# Nanobody substitutions at a helix and strand surface of an endonuclease domain

The site posed a problem of mixed chemistry. A helix and a neighbouring strand placed acidic, basic, small polar and hydrophobic side chains close together, so a binder had to cover nonpolar surface while accommodating the charges beside it. The target was an endonuclease domain-containing protein from Candidatus Binatus sp., possibly a single domain of it, and the binder was a nanobody. All structures and binding outcomes described here were computed, not measured.

Target: MPSSESSHETARKLRRQQTAAEQILWRHLRGRRICNAKFRRQFPIGPYFTDFCSIERRVIVELDGSQHADHSGDDEVRTSYLISRGYLVLRFWNDQVLKSADAVLAGIEKVLSLDSSES

Starting nanobody: QVQLQESGGGLVEAGGSLRLSCLGSGLTSKNSVVGWFRQAPGKEREFVASIGGSGSTINYADSVKGRFTISRDNAKNTVYLQMSSLKPEDTAVYYCAGEDGNILFVWGQGTQVTVSS

Residues are numbered sequentially along each chain, without an antibody numbering scheme. Every substitution was made in the binder, and each trial was compared with the parent, the best design up to that point.

## 1. G52D and E99S

G52 in CDR2 lay at the edge of contact with target E76, and E99 in CDR3 formed a salt bridge with target R91. Once both substitutions were adopted, the binder was predicted to bind more loosely, and the parent was retained.

No reliable pose was obtained. An aspartate near target E76 may have been repelled, although the effect of S99 could not be separated from it.

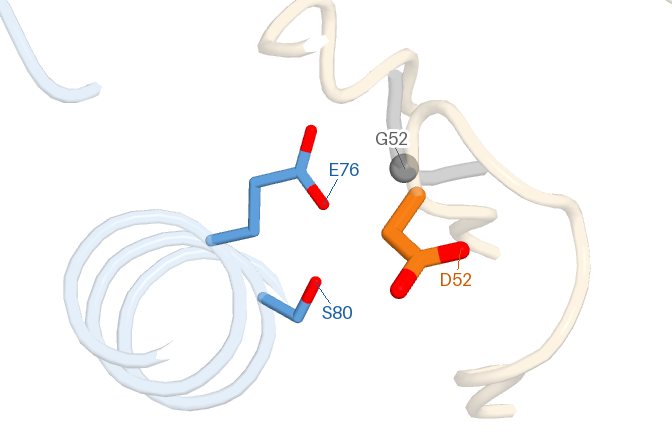
G52D near target E76 and S80, with the old side chain in gray, the new one in orange and target residues in blue. These views use one predicted model apiece and draw its polar contacts as dashes; the text follows the consensus of the predictions, so the two can differ.

## 2. N31H and F105Y

N31 in CDR1 grazed target E76, while F105 in CDR3 rested on L88 and V89 of the target strand. The predicted consequence of this pair was that binding roughly held, and neither substitution was kept.

H31 lay against target H71 and hydrogen-bonded to its backbone, whereas Y105 only brushed target V111. The gain and loss may have cancelled, or neither may have mattered much.

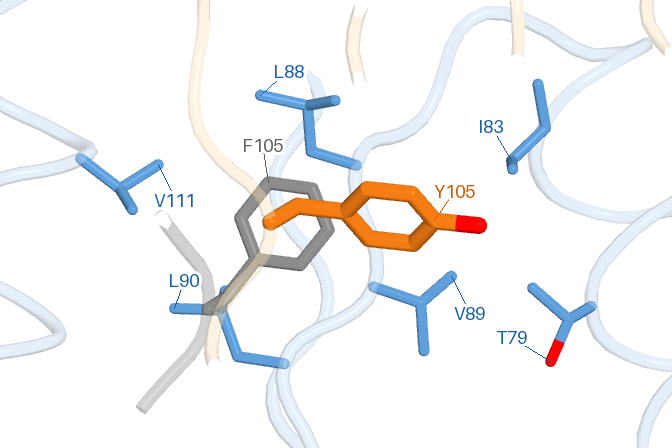
F105Y with target T79, I83, L88, V89, L90 and V111.

## 3. G53S and T57I

Both CDR2 residues hydrogen-bonded to target E76, G53 through its backbone. Following these substitutions, the modelled complex was more stable, and the variant became the parent.

S53 kept the backbone bond and added a hydrogen bond to target E76, while I57 packed against that glutamate. The serine hydroxyl plausibly took over the polar role of T57, though neither substitution was tested alone.

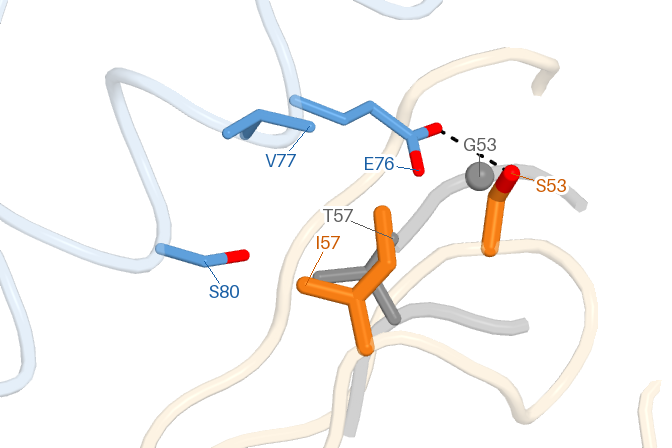
T57I and G53S with target E76, V77 and S80.

## 4. S50G and I103G

S50 in CDR2 made marginal contact with target S80 and I83, and I103 in CDR3 packed against target R91 and W93. With a glycine at each position, the complex was expected to be much less stable, and the parent stood.

The variant had no dependable pose. Glycine removes side-chain packing and loosens the backbone, which could have been costly at either position.

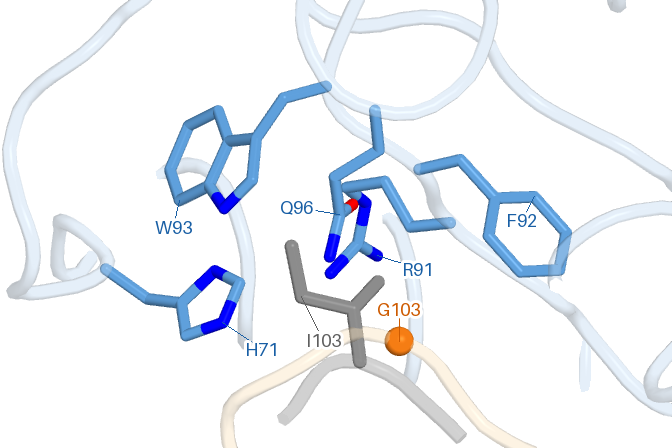
I103G with target H71, R91, F92, W93 and Q96, the variant laid onto the parent's pose.

## 5. I57N and A97F

I57 packed against target E76, and A97, at the base of CDR3, scarcely reached target L88. The prediction was that these substitutions would leave binding about the same, and they were not carried forward.

N57 only skimmed target E76, V77 and S80, while F97 packed on target I83. Binder F37 lost target I83, and binder W107 moved from target L88 to K110 and V111. The new ring apparently redistributed packing without adding to it.

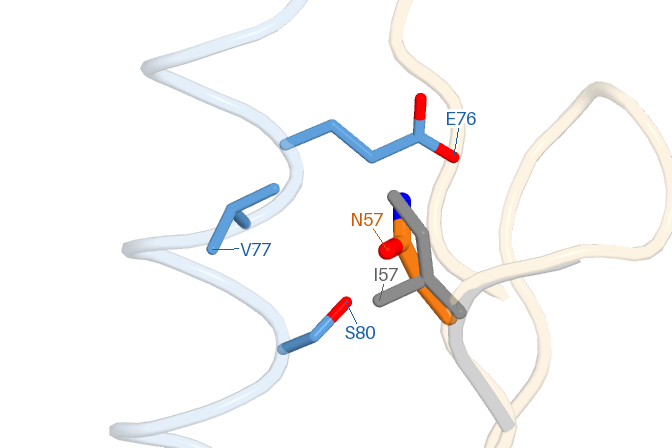
I57N with target E76, V77 and S80.

## 6. N102G and I103Y

In CDR3, N102 lightly touched target Q96, and I103 lay against target R91 and W93. After both substitutions, the binder was predicted to bind much as before, so the parent remained.

G102 grazed target R91 and F92, and Y103 grazed target Q96. Binder E99 gained packing on target R91, while binder F105 lost target I83 and V89. The particular contacts of I103 therefore seemed replaceable.

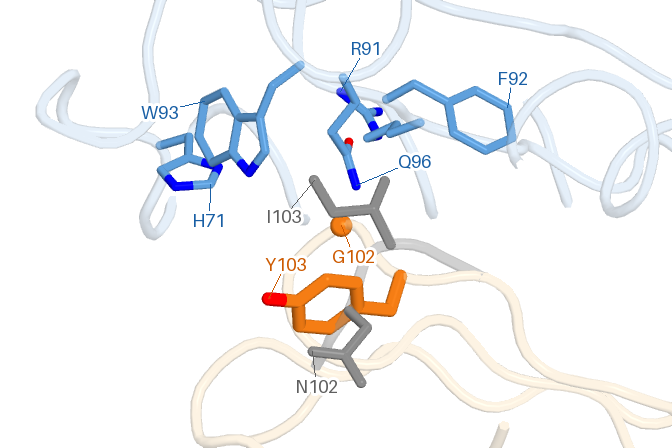
I103Y and N102G with target H71, R91, F92, W93 and Q96.

## 7. S50I and G52D

These small CDR2 residues bordered the target helix, S50 near S80 and I83, and G52 near E76. Computed binding worsened greatly for the pair, which was discarded.

No pose could be assigned with confidence. A branched side chain may have crowded the helix, and the aspartate again brought negative charge toward target E76.

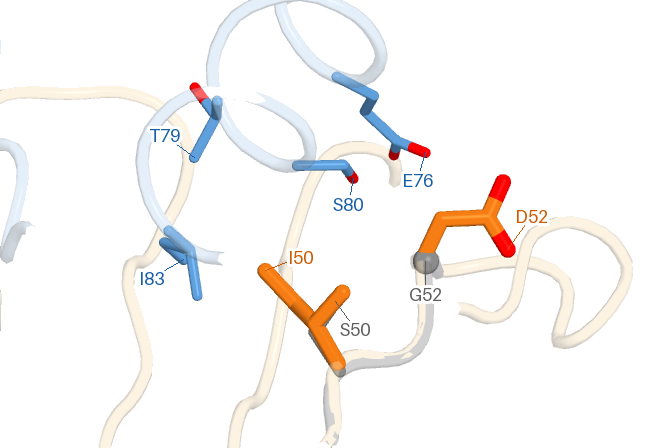
S50I and G52D with target E76, T79, S80 and I83, the variant laid onto the parent's pose.

## 8. S32G and S50R

S32 in CDR1 was just within reach of target E76, as S50 was of target S80 and I83. Following the substitutions, the predicted complex was far less stable, and the parent was kept.

The model gave no trustworthy pose. Arginine may have been too long and highly charged for the space beside target I83, and G32 may have loosened CDR1.

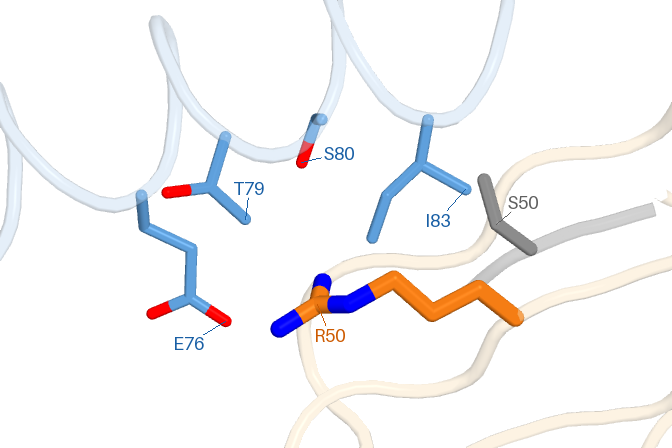
S50R with target E76, T79, S80 and I83.

## 9. N31Y and I103D

In this parent, N31 packed against target H71, and I103 against target R91 and W93. On acquiring both substitutions, the binder was expected to form a much less stable complex, and neither was retained.

No convincing pose emerged. Aspartate might have paired with target R91, but it would be a poor replacement for a hydrocarbon beside the target's W93 ring. A penalty from Y31 could not be excluded.

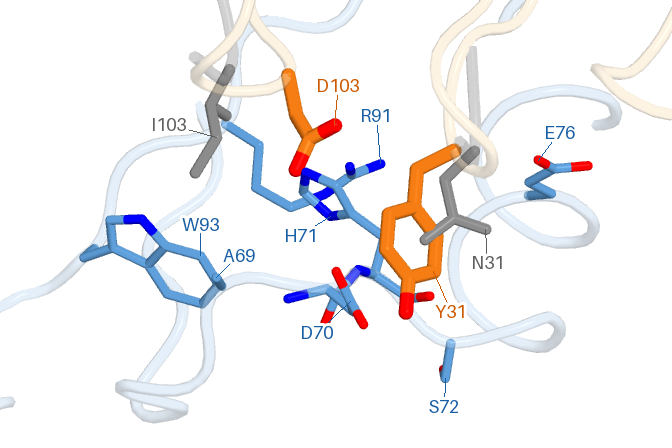
I103D and N31Y with target A69, D70, H71, S72, E76, R91 and W93, the variant laid onto the parent's pose.

## 10. G52D and F105I

G52 sat close to target E76, and F105 covered target I83, L88 and V89. The model indicated that these substitutions would compromise binding, so the parent was unchanged.

D52 placed its carboxylate near that of target E76, and binder I57 lost its packing there. I105 merely brushed target V111. Since a similar loss of contact with Y105 had been tolerated in trial 2, charge repulsion was the likelier cause.

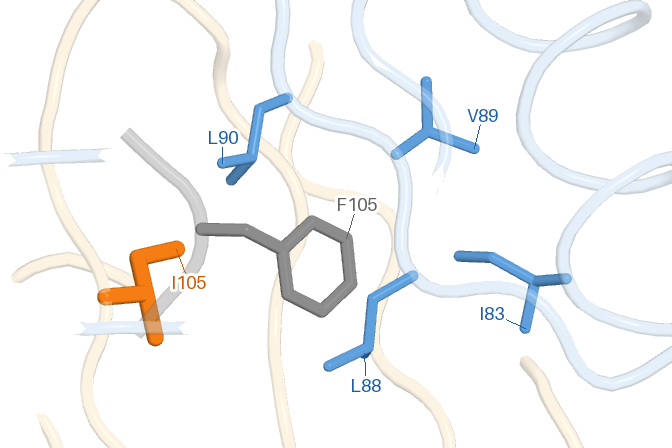
F105I with target I83, L88, V89 and L90.

## 11. V33H and S53N

V33 in CDR1 packed on E76, T79 and I83 of the target helix, and S53 hydrogen-bonded to target E76. Once both were replaced, the binder was predicted to bind far more loosely, and the variant was set aside.

Its pose was uncertain. Histidine may have fitted poorly where a compact valine met the helix, and asparagine may not have reproduced the bonding geometry of serine.

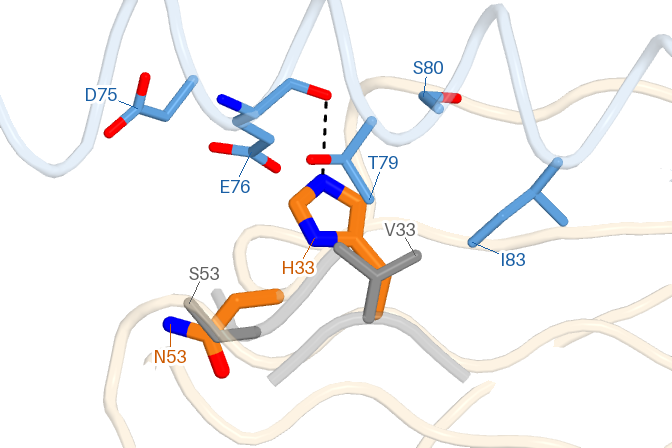
V33H and S53N with target D75, E76, T79, S80 and I83.

## 12. N31K and S50Y

N31 rested on target H71, and S50 lay just short of packing on target S80 and I83. The predicted consequence was a large decline in binding, and the parent was retained.

No reliable pose was found. Tyrosine, like isoleucine and arginine, may have been too large for position 50, although K31 could also have contributed.

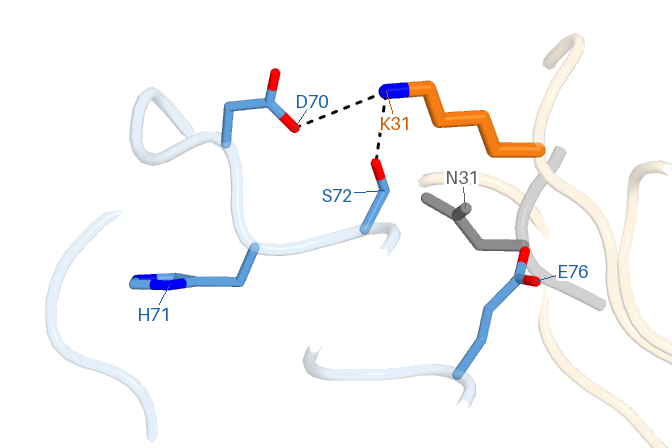
N31K with target D70, H71, S72 and E76.

## 13. I103W and F105D

Both CDR3 residues lay along the target strand, I103 on R91 and W93, and F105 on L88 and V89 as well as helix residue I83. Following the substitutions, the modelled complex was about equally stable, and the variant was not adopted.

W103 packed on target W93, while D105 made no persistent contact. Binder F37 gained target Y87, and binder E99 packed on and hydrogen-bonded to target T79. F105 thus appeared dispensable, at least with these compensating contacts.

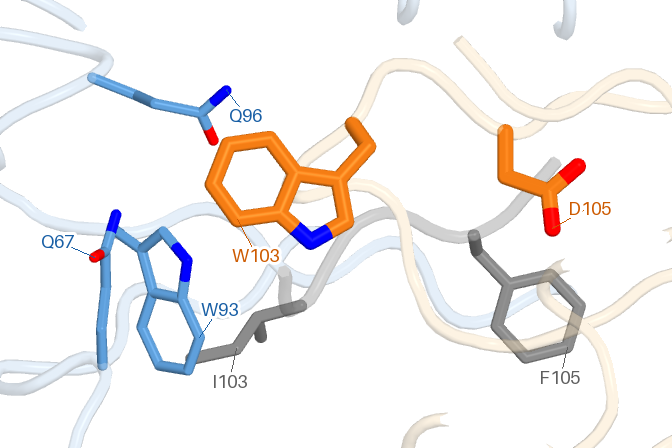
I103W and F105D with target Q67, W93 and Q96, the parent laid onto the variant's pose.

## 14. S50G and E99K

S50 bordered target S80 and I83, and E99 was paired with target R91. With both replaced, the complex was expected to be much less stable, and the parent stood.

The model did not settle on a pose. Lysine would face a like charge in target R91, but S50G had also been present in the large decline of trial 4, so either could have been responsible.

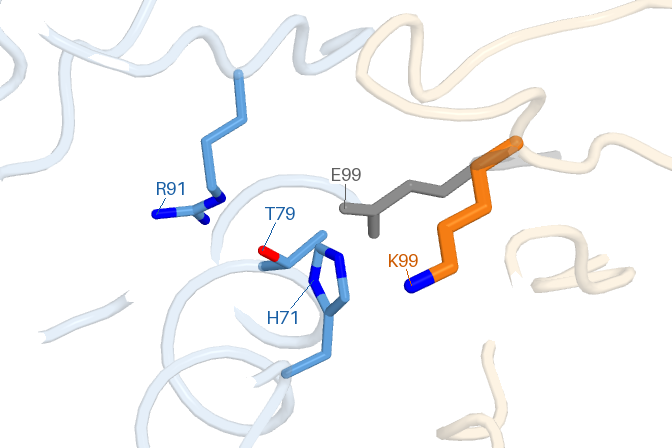
E99K with target H71, T79 and R91.

## 15. N59I and E99L

N59 in CDR2 packed against target S84, and E99 held the salt bridge to target R91. These substitutions were predicted to improve binding, and the variant became the parent.

I59 covered target S80 and S84, L99 packed on target T79 and V89, and the pose shifted. Binder N102 gained target R91 and W93, and binder Q1 hydrogen-bonded to the backbone of target G107. Binder F37 and R45 left target L88, and R45 lost its bond to the target R58 backbone. Nonpolar packing across helix and strand probably outweighed the salt bridge, whose formation requires both charges to shed water.

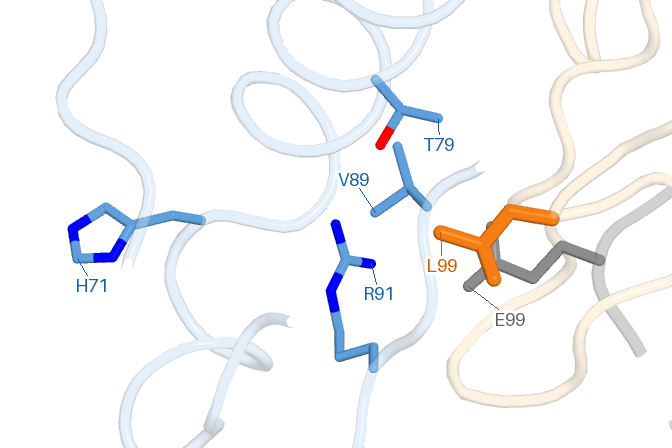
E99L with target H71, T79, V89 and R91.

## 16. S53K and N102D

S53 hydrogen-bonded to target E76, and N102 now packed against target R91 and W93. With both substitutions adopted, the binder was predicted to bind far more loosely, and neither was kept.

K53 retained only the backbone bond to target E76, despite its complementary charge, and D102 barely reached target W93 and Q96. The pose shifted: binder Q1 and V106 lost target G107 and L114, respectively, while binder F37 gained target L88 and W107 gained target L114. Losing the serine hydroxyl, the packing at position 102, or both could explain the decline.

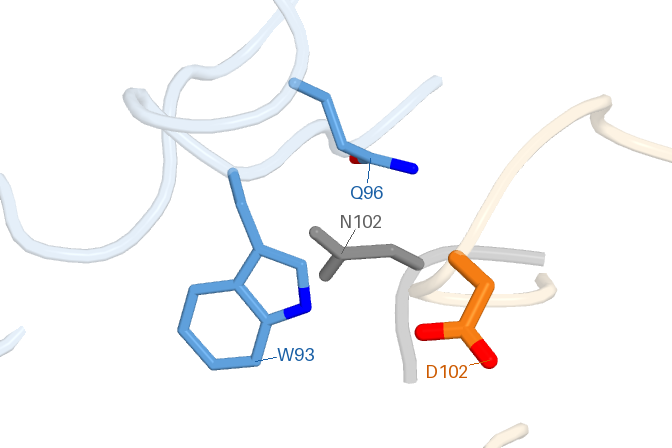
N102D with target W93 and Q96, the parent laid onto the variant's pose.

## 17. L99E and I103G

L99 packed on target T79 and V89, whereas I103 had no lasting target contact in this parent. Computed binding worsened greatly, and the parent remained.

E99 restored the salt bridge to target R91, and the G103 backbone bonded to that arginine's backbone. The pose shifted, restoring contacts with target L88 and R58 but costing binder Q1, V33 and N102 their contacts with target G107, S80 and R91, respectively. The polar bonds apparently did not repay the lost packing, and glycine may have left CDR3 too flexible.

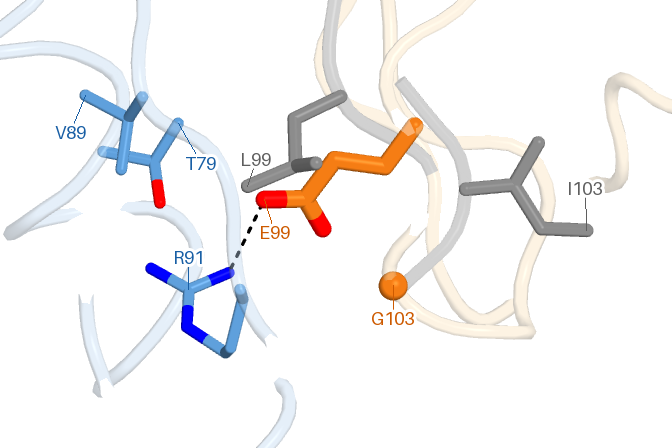
L99E and I103G with target T79, V89 and R91.

## 18. L99E and D100G

L99 spanned target T79 and V89, and its CDR3 neighbour D100 had no stable target contact. Following the substitutions, the predicted complex was less stable, and the parent was retained.

E99 again paired with target R91, G100 stayed out of contact, and binder R45 gained bonds to the backbone of target R57 and R58. Because position 100 touched the target in neither form, loss of the leucine was the simplest explanation, though an effect on loop shape remained possible.

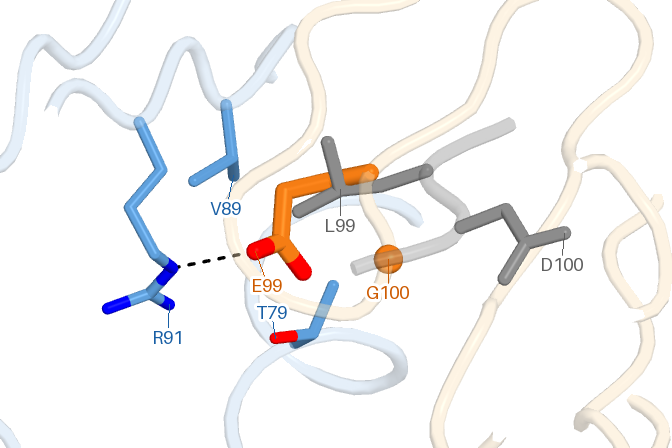
L99E and D100G with target T79, V89 and R91.

## Final design and requirements of the site

The best design came from trial 15 and carried G53S, T57I, N59I and E99L. It was predicted to bind far better than the starting nanobody, with moderate confidence in the modelled interface.

Final nanobody: QVQLQESGGGLVEAGGSLRLSCLGSGLTSKNSVVGWFRQAPGKEREFVASIGSSGSIIIYADSVKGRFTISRDNAKNTVYLQMSSLKPEDTAVYYCAGLDGNILFVWGQGTQVTVSS

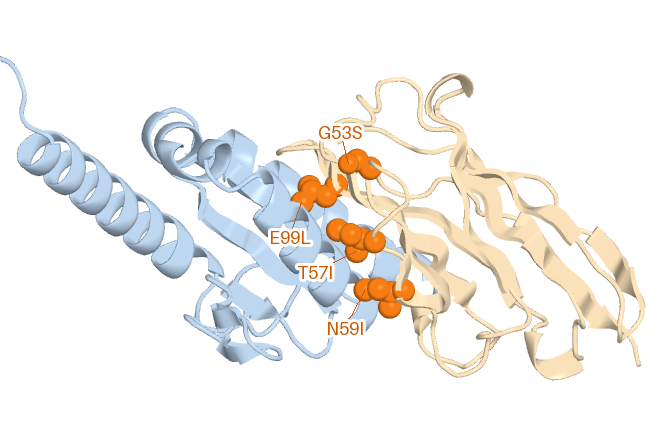
The final complex, with the target in pale blue, the binder in pale orange and side chains that differ from the start as orange spheres.

The predictions favored neutral hydrogen-bond donors around target E76, supplied by binder S53 and the S32 backbone. They also favored nonpolar cover for the rest of the target helix, from binder V33, F37, F47, I57 and I59, although asparagine was tolerated at position 57. Between target T79 and V89, leucine at binder position 99 was preferred to the salt-bridging glutamate. Binder G101, N102, L104 and W107 followed the target strand, and binder R45 paired with target D115.

Since substitutions came in pairs, the features to avoid were inferred from recurring patterns. Predicted binding fell in every variant that replaced S50 or S53, placed aspartate at position 52, or placed glycine or aspartate at position 103. Aromatic residues were tolerated at position 103, and position 105 appeared permissive. Overall, the predictions favored small residues at binder positions 50 and 52, a hydroxyl beside target E76, and aliphatic packing in preference to added charge.